# Fitting a nanobody to ribosomal protein bS16

How can one small binder satisfy charged, polar and oily groups side by side? The site on small ribosomal subunit protein bS16 from Sorangium cellulosum mixes all three across its strands, helices and loops.

Target sequence: MAVHIRLARAGTKKTPFYRIVVADQRSPRGGRFIERLGTYDPRRTEIRLDVPRVRHWISNGAQPTHTVALLLKHPGLAQAAAPADAAK

Starting nanobody: QVQLVESGGGLVQAGGTLKLSCAASGSIFDIVVMAWYRQAPGKQRELVASIIGRLLLSYADSVKGRFTISKDNAENTLYLRMNSLKPEDTAVYYCKAYKQEGDYEVAYWGQGTQVTVSS

The predicted pose of the binder on its target:
């Protein structure tokens, strides 16, 4: 059984909003997830993520998508759940 | 259904500056991550810089302080400004996008643009 940490699409067709979830890779689109770990709202430039829980799942074999892996490389997310500030 | 077209590569002397562009077109909603990768001769392709949304930036250690990734949402164009170029920056540079299609992550690549830094 493989478990993934991935985004789940919410919001409208032209106004995306994402949940960040742990799910079985065999779960159908829009199906059940095991745990909600956070959200990403691109319009507000806001990420809320429980990074310790993400790392816990990864240490137990959960496989993050490329997007989630890149999120975890940002220093601000590794240390706090604060919103990212614009560089420009 | 996403097309990525890089431009701006070329030959530049060490210490020089170059700006790469990657124009995205097609079904560009739900592109969550854009990134620059590079592949030097005889090496594996490596991540150079990434941007999530508009503002979450990450850089490889080898380019921090010298390279700047940015994105113009009005033009759907990703940029990489490369300052203080070194011969070891010589590589083919690729634009990559990760698009969220429902619950699936789908990757798109550009064809690459050559950057050559002479001493």
């Amino acid at each position: 059984m493989a478990v993934h940490i991935r985004l789940a699409r919410a919001g409208t067709k032209k106004t995306p909003f994402y949940r960040i979830v742990v799910a079985d890779q065999r779960s159908p689109r829009g199906g059940r997830f095991i745990e909600r770990l956070g959200t990403y709202d691109p319009r507000r430039t806001e990420i809320r993520l429980d990074v310790p829980r993400v790392r816990h799942w990864i240490s137990n074999g959960a496989q993050p998508t490329h997007t989630v892996a890149l999120l975890l490389k940002h220093p601000g997310l590794a240390q706090a759940a604060a919103p990212a500030d614009a560089a420009k | 259904q996403v097309q990525l077209v890089e431009s701006g590569g070329g030959l530049v002397q060490a210490g020089g500056t170059l700006k790469l562009s990657c124009a995205a077109s097609g079904s560009i909603f739900d592109i969550v991550v854009m990134a620059w990768y590079r592949q030097a001769p005889g090496k594996q392709r490596e991540l150079v810089a990434s941007i999530i949304g508009r503002l979450l930036l990450s850089y490889a250690d080898s380019v921090k302080g010298r390279f700047t990734i940015s994105k113009d949402n009005a033009e759907n164009t990703l940029y990489l400004r490369m300052n203080s170029l070194k011969p070891e920056d010589t590589a083919v540079y690729y634009c990559k996008a990760y698009k969220q299609e429902g619950d699936y992550e789908v990757a798109y690549w550009g064809q690459g643009t050559q950057v050559t830094v002479s001493s």

Every structure and binding effect here comes from computation, not experiment. Numbering runs sequentially along each chain, without antibody conventions. Each variant mutates the incumbent, the best nanobody so far, and is compared with it.

## 1. Positions 57 and 103

True or false: aspartate in place of Leu57, with proline in place of Asp103, is predicted to favor binding? False; it disfavors predicted binding.

In the incumbent, Leu57 in CDR2 hydrogen-bonds through its backbone to target His74. Asp103 in CDR3 forms a salt bridge with target Arg6, which proline cannot do. The variant has no reliable pose, so its contacts are unknown.

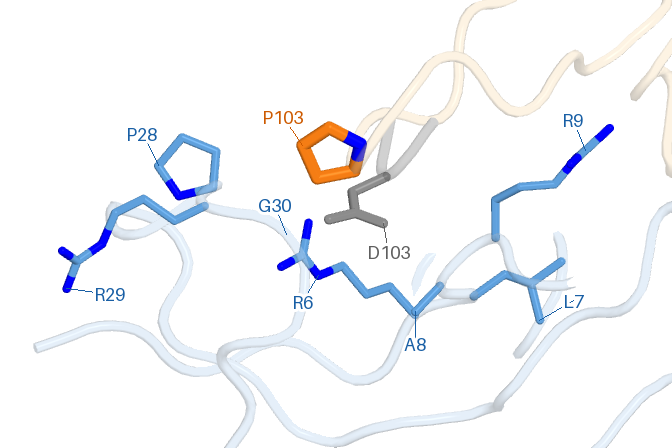
Proline in place of Asp103 near target Arg6, Arg29 and Gly30, with the old side chain gray, the new orange and target residues blue. Throughout, dashed lines are the polar contacts of just the one model drawn; a bond that most other predictions lack is treated as absent in the text.

## 2. Positions 33, 52 and 104

Are alanine in place of Val33, threonine in place of Ile52 and glutamate in place of Tyr104 together enhancing, neutral or detrimental for predicted affinity? Detrimental.

Val33 in CDR1 and Ile52 in CDR2 both rest against target helix residue Leu70, while Tyr104 has no lasting contact. Shrinking both may loosen that hydrophobic patch, but no dependable pose emerges to show it.

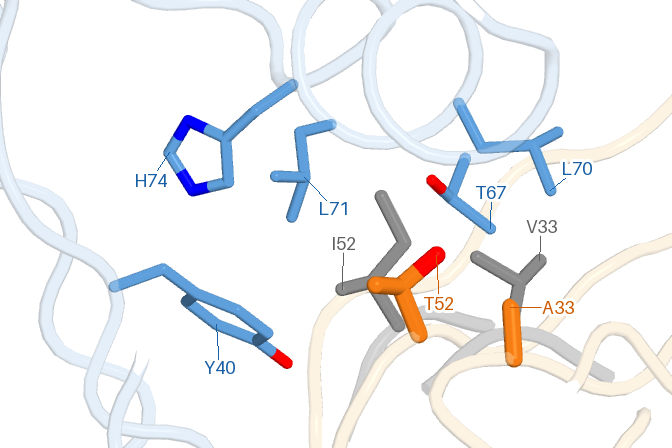
Threonine in place of Ile52 and alanine in place of Val33, near target Tyr40, Leu70 and Leu71.

## 3. Positions 29 and 105

Would ordering lysine in place of Phe29, with asparagine in place of Glu105, give me a better predicted binder? No, a far worse one.

Phe29 in CDR1 lies against target Lys14. Glu105 in CDR3 hydrogen-bonds to the backbone and side chains of target His66 and Thr67. Asparagine, shorter and uncharged, may fail to sustain that network, though the variant's placement is uncertain.

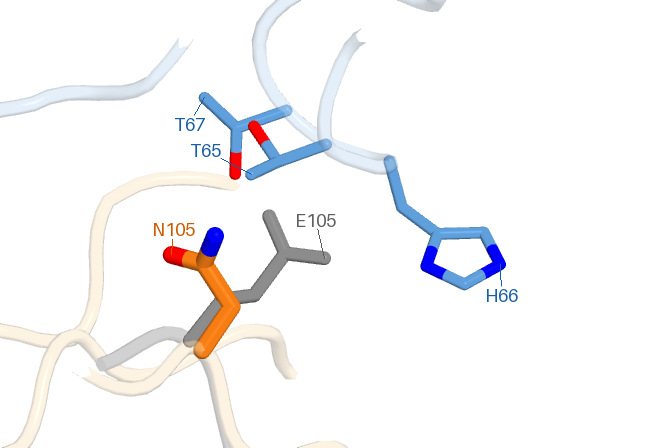
Asparagine in place of Glu105, overlaid on the incumbent's pose beside target Thr65, His66 and Thr67.

## 4. Positions 98 and 103

Might glutamine in place of both Tyr98 and Asp103 weaken predicted binding? Yes, greatly.

Tyr98 in CDR3 covers target His66 and Leu70. Glutamine offers neither its broad ring nor the charge that Asp103 presents to target Arg6. Either loss could matter, and the model cannot position this variant confidently.

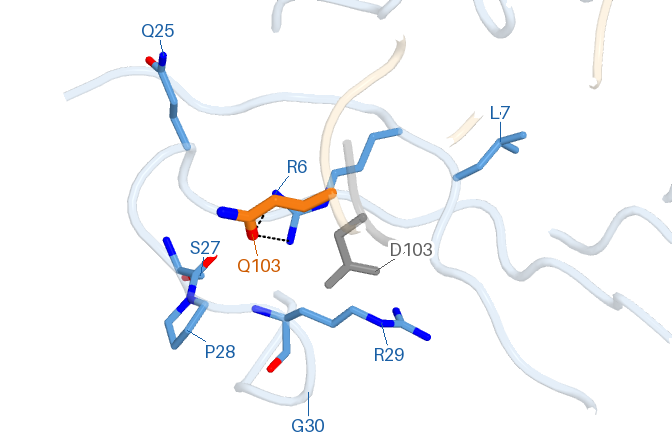
Glutamine in place of Asp103 near target Arg6, Arg29 and Gly30.

## 5. Positions 30 and 103

True or false: tyrosine in place of Asp30, with asparagine in place of Asp103, would outperform the incumbent in predicted binding? False, it would underperform.

Asp30 in CDR1 pairs with target Arg9 and hydrogen-bonds to target Tyr18. Tyrosine spreads over the target's Arg9, Lys13, Pro16 and Tyr18 and bonds to the Lys13 backbone, while Asn103 only grazes target Arg6. The added packing apparently cannot repay the lost salt bridges.

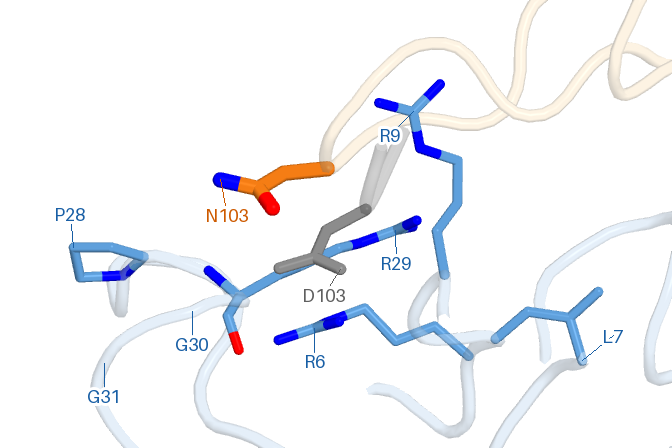
Asparagine in place of Asp103 near target Arg6, Arg29 and Gly30.

## 6. Positions 52 and 58

True or false: aspartate in place of Ile52, with asparagine in place of Ser58, favors modelled binding? False; it disfavors it.

Ile52 touches the target's Tyr40, Leu70 and Leu71, whereas aspartate keeps only Leu71. Asn58 settles against target Lys73, which serine only brushes. Putting a charge among oily side chains is the likelier cost.

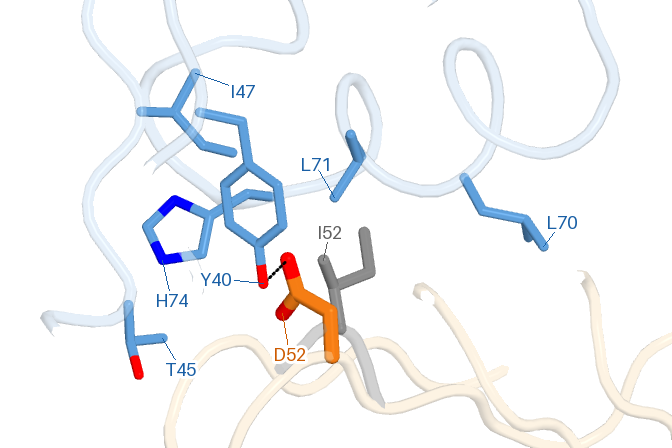
Aspartate in place of Ile52 near target Tyr40, Leu70 and Leu71.

## 7. Positions 29, 32 and 98

How should glutamine in place of Phe29, phenylalanine in place of Val32 and serine in place of Tyr98 be classified for predicted affinity? As strongly detrimental.

Val32 in CDR1 nestles among the target's Leu7, Tyr18 and Tyr40, where phenylalanine may be too bulky. Serine cannot cover target Leu70 as Tyr98 does. Without a trustworthy pose, neither explanation can be checked.

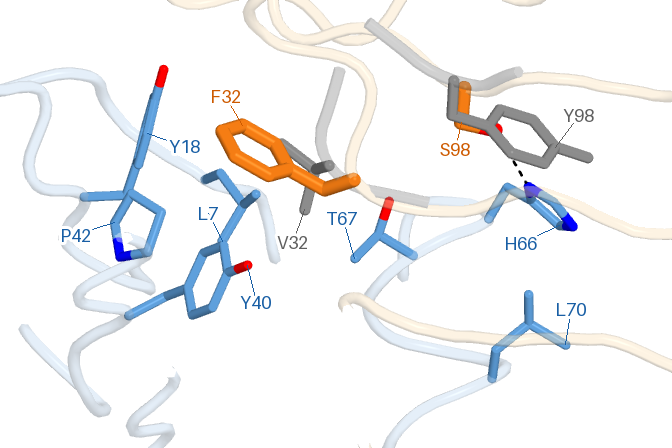
Phenylalanine in place of Val32 and serine in place of Tyr98, near target Tyr18, Tyr40, His66 and Leu70.

## 8. Positions 56, 100 and 102

Would tryptophan in place of Leu56, valine in place of Gln100 and aspartate in place of Gly102 buy me a better predicted binder? No, a worse one.

Trp56 in CDR2 reaches further, to the target's Gly76, Leu77 and Ala80, but loses leucine's backbone bond to target His74. Val100 in CDR3 keeps glutamine's packing on target Leu7 and Tyr18 without its hydrogen bond to the Leu7 backbone. Asp102 finds no stable partner. The lost bonds may outweigh the added surface.

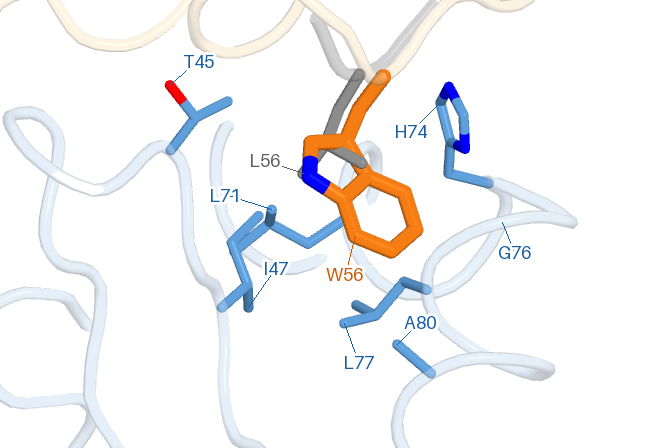
Tryptophan in place of Leu56 near target Ile47, His74, Leu77 and Ala80.

## 9. Positions 52, 106 and 107

Might threonine in place of Ile52, isoleucine in place of Val106 and glycine in place of Ala107 weaken predicted binding? Not weaker; stronger, in fact, and this variant becomes the incumbent.

Thr52 keeps target Tyr40 and Leu71 but releases Leu70, which the nanobody's framework Leu47 now meets, along with target Lys73. Positions 106 and 107 have no lasting contact before or after. A subtle reseating may explain the gain, but no single mutation can claim it. Thr52 alone evidently does not account for variant 2.

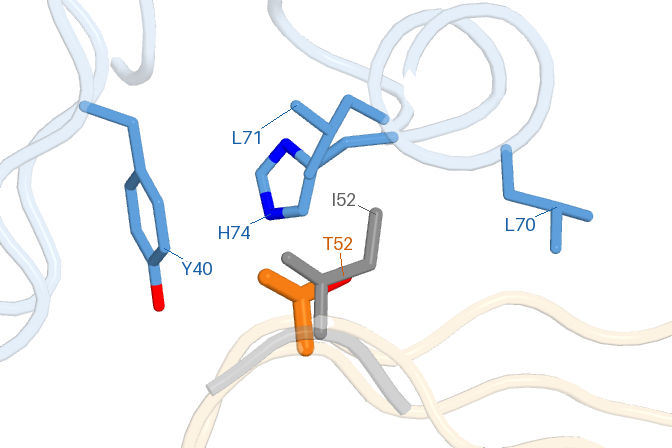
Threonine in place of Ile52 near target Tyr40, Leu70 and Leu71.

## 10. Positions 28 and 58

True or false: threonine in place of Ile28, with glycine in place of Ser58, would beat the incumbent in computed binding? True, and both mutations carry forward.

Position 28 stays clear of the target, and Gly58 gives up serine's contact with target Lys73. Nearby, Thr52 gains a hydrogen bond to target Tyr40, and Leu55 takes over from Leu56 against target Thr45 and His74. Glycine's flexibility may let CDR2 settle differently.

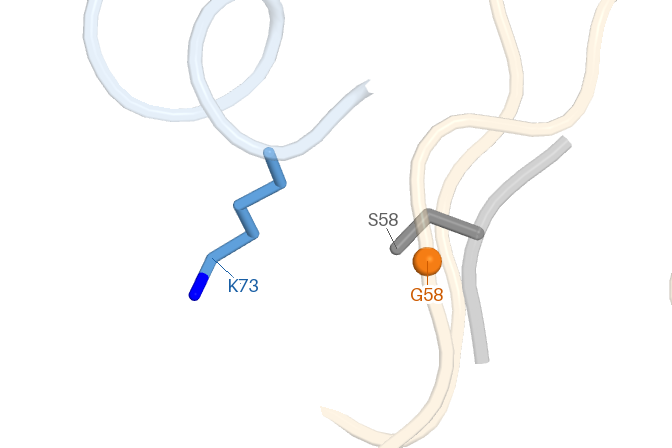
Glycine in place of Ser58 near target Lys73.

## 11. Positions 33 and 105

True or false: asparagine in place of Val33, with histidine in place of Glu105, favors predicted binding? False; it strongly disfavors it.

Val33 now sits against target Leu70 and Leu71, poor company for a polar amide. Histidine lacks the carboxylate with which Glu105 grips target His66 and Thr67. Both are plausible costs, although no convincing pose results.

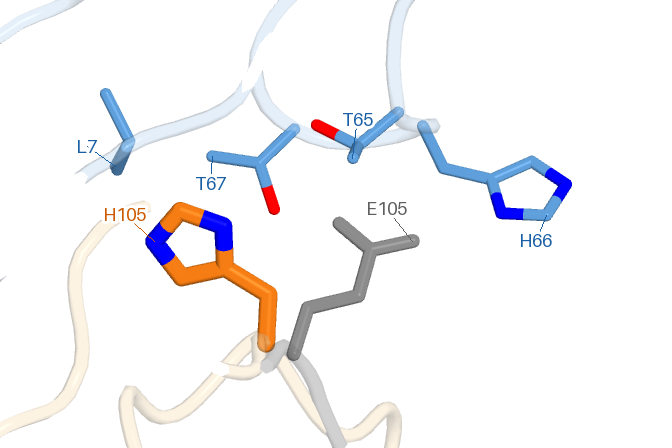
Histidine in place of Glu105, overlaid on the incumbent's pose beside target His66 and Thr67.

## 12. Positions 29, 53 and 105

Is leucine in place of both Phe29 and Gly53, with threonine in place of Glu105, enhancing, neutral or detrimental for modelled affinity? Severely detrimental.

Phe29 touches target Lys14 and Pro16, and Gly53 in CDR2 skims target Tyr40, where leucine might crowd. Threonine probably cannot reach the backbone NH groups at the start of the target's helix, natural partners for glutamate. The pose is unresolved.

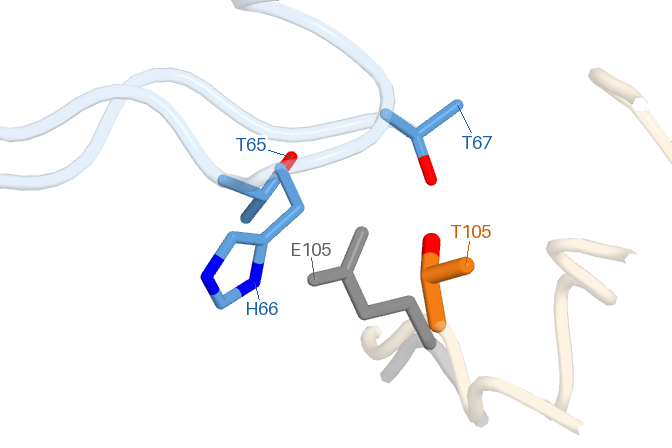
Threonine in place of Glu105, overlaid on the incumbent's pose beside target Thr65, His66 and Thr67.

## 13. Positions 29 and 56

Would ordering serine in place of Phe29, with proline in place of Leu56, give me a better predicted binder? Yes, a better one, which becomes the incumbent.

Serine abandons target Lys14 and Pro16, so the ring's packing appears dispensable. Proline, like the leucine before it, only grazes target His74. Asp103 regains a hydrogen bond to the backbone of target Gly30. Proline may steady CDR2, but the contacts do not fully explain the gain.

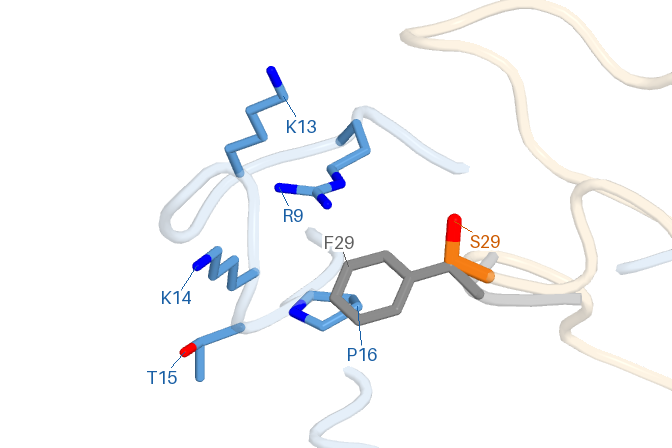
Serine in place of Phe29 near target Lys14 and Pro16.

## 14. Positions 30, 52 and 103

Might glutamate in place of Asp30, valine in place of Thr52 and serine in place of Asp103 weaken computed binding? Yes, it comes out weaker.

Glu30 preserves the salt bridge to target Arg9 and the bond to Tyr18. Val52 packs like threonine but cannot hydrogen-bond to target Tyr40. Ser103 still touches target Arg6, yet loses the salt bridge and the bond to target Gly30. Gly102 also loses its backbone bond with target Arg9. These polar losses probably explain the decline.

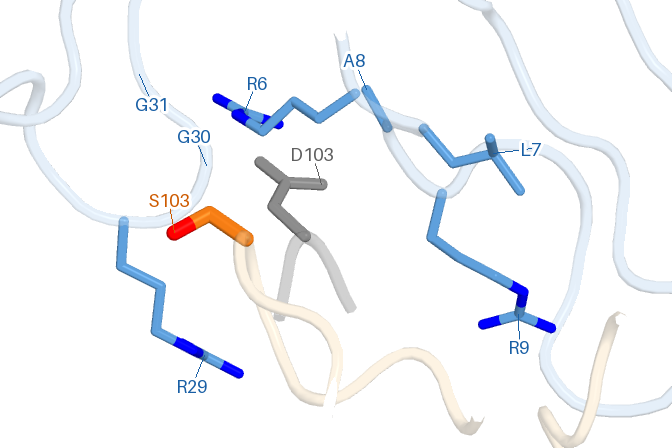
Serine in place of Asp103 near target Arg6, Ala8 and Gly30.

## 15. Positions 98 and 105

True or false: glutamine in place of Tyr98, with tyrosine in place of Glu105, would outperform the incumbent in predicted binding? False, it would fall far short.

Both original residues engage target His66, one by packing and the other also by hydrogen bonding. A ring at 105 seems unable to stand in for either, though the variant cannot be placed with confidence.

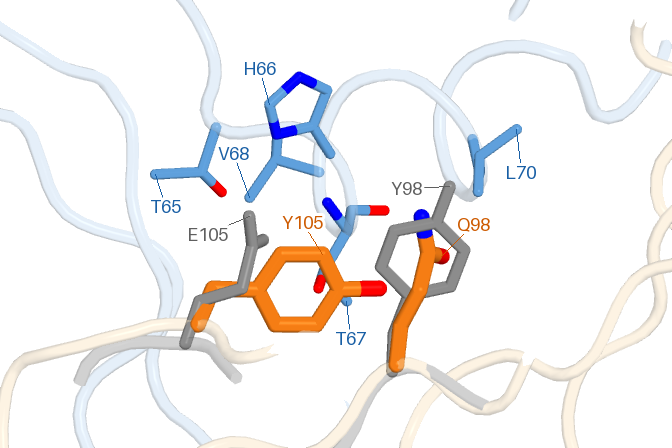
Tyrosine in place of Glu105 and glutamine in place of Tyr98, overlaid on the incumbent's pose near target His66, Thr67 and Leu70.

## 16. Positions 33, 55 and 105

True or false: serine in place of Val33, valine in place of Leu55 and aspartate in place of Glu105 together favor predicted binding? False; they strongly disfavor it.

All three side chains shrink, and no reliable pose remains. Aspartate keeps the charge but may fall short of target His66 and Thr67. Thinner packing by Ser33 on the target's leucines, or by Val55 on its Thr45 and His74, could equally be responsible.

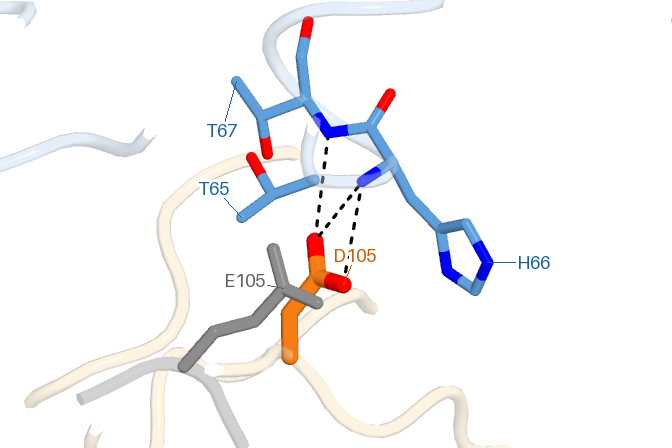
Aspartate in place of Glu105 near target Thr65, His66 and Thr67.

## What this target wants

Variant 13 is the best overall, with a confidently modelled interface and far better predicted binding than the start. It carries Thr28, Ser29, Thr52, Pro56, Gly58, Ile106 and Gly107.

Final nanobody: QVQLVESGGGLVQAGGTLKLSCAASGSTSDIVVMAWYRQAPGKQRELVASITGRLPLGYADSVKGRFTISKDNAENTLYLRMNSLKPEDTAVYYCKAYKQEGDYEIGYWGQGTQVTVSS

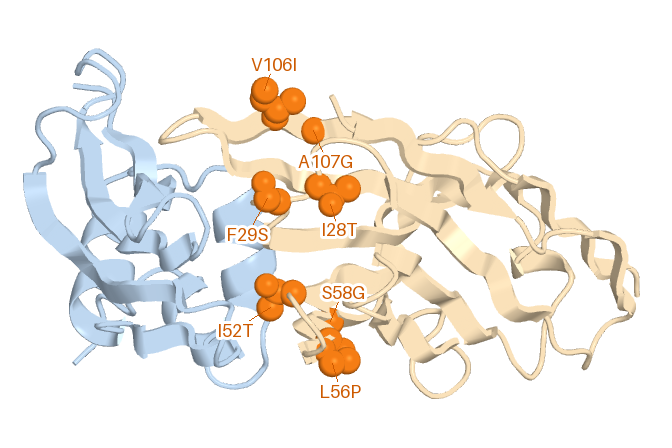
The final complex, with the target pale blue, the nanobody pale orange and side chains that differ from the start as orange spheres.

The predictions favor acidic side chains at binder positions 30 and 103, facing target Arg9 and Arg6, and glutamate at 105 for target His66 and Thr67. Gln100 and Gly102 add hydrogen bonds to the target's backbone.

They also favor compact hydrophobic residues at 32 and 33, a ring at 98 over target His66 and Leu70, and leucines at 47, 55 and 57 along the target's helix and neighboring residues. Position 52 suits threonine, which both packs and bonds to target Tyr40, while 29, 56 and 58 can do without bulk.

They discourage replacing Glu105 or Tyr98, neutralizing Asp103, making position 33 smaller or polar, charging position 52, and trading polar bonds for bulk. Because every variant combines mutations, each preference remains an inference.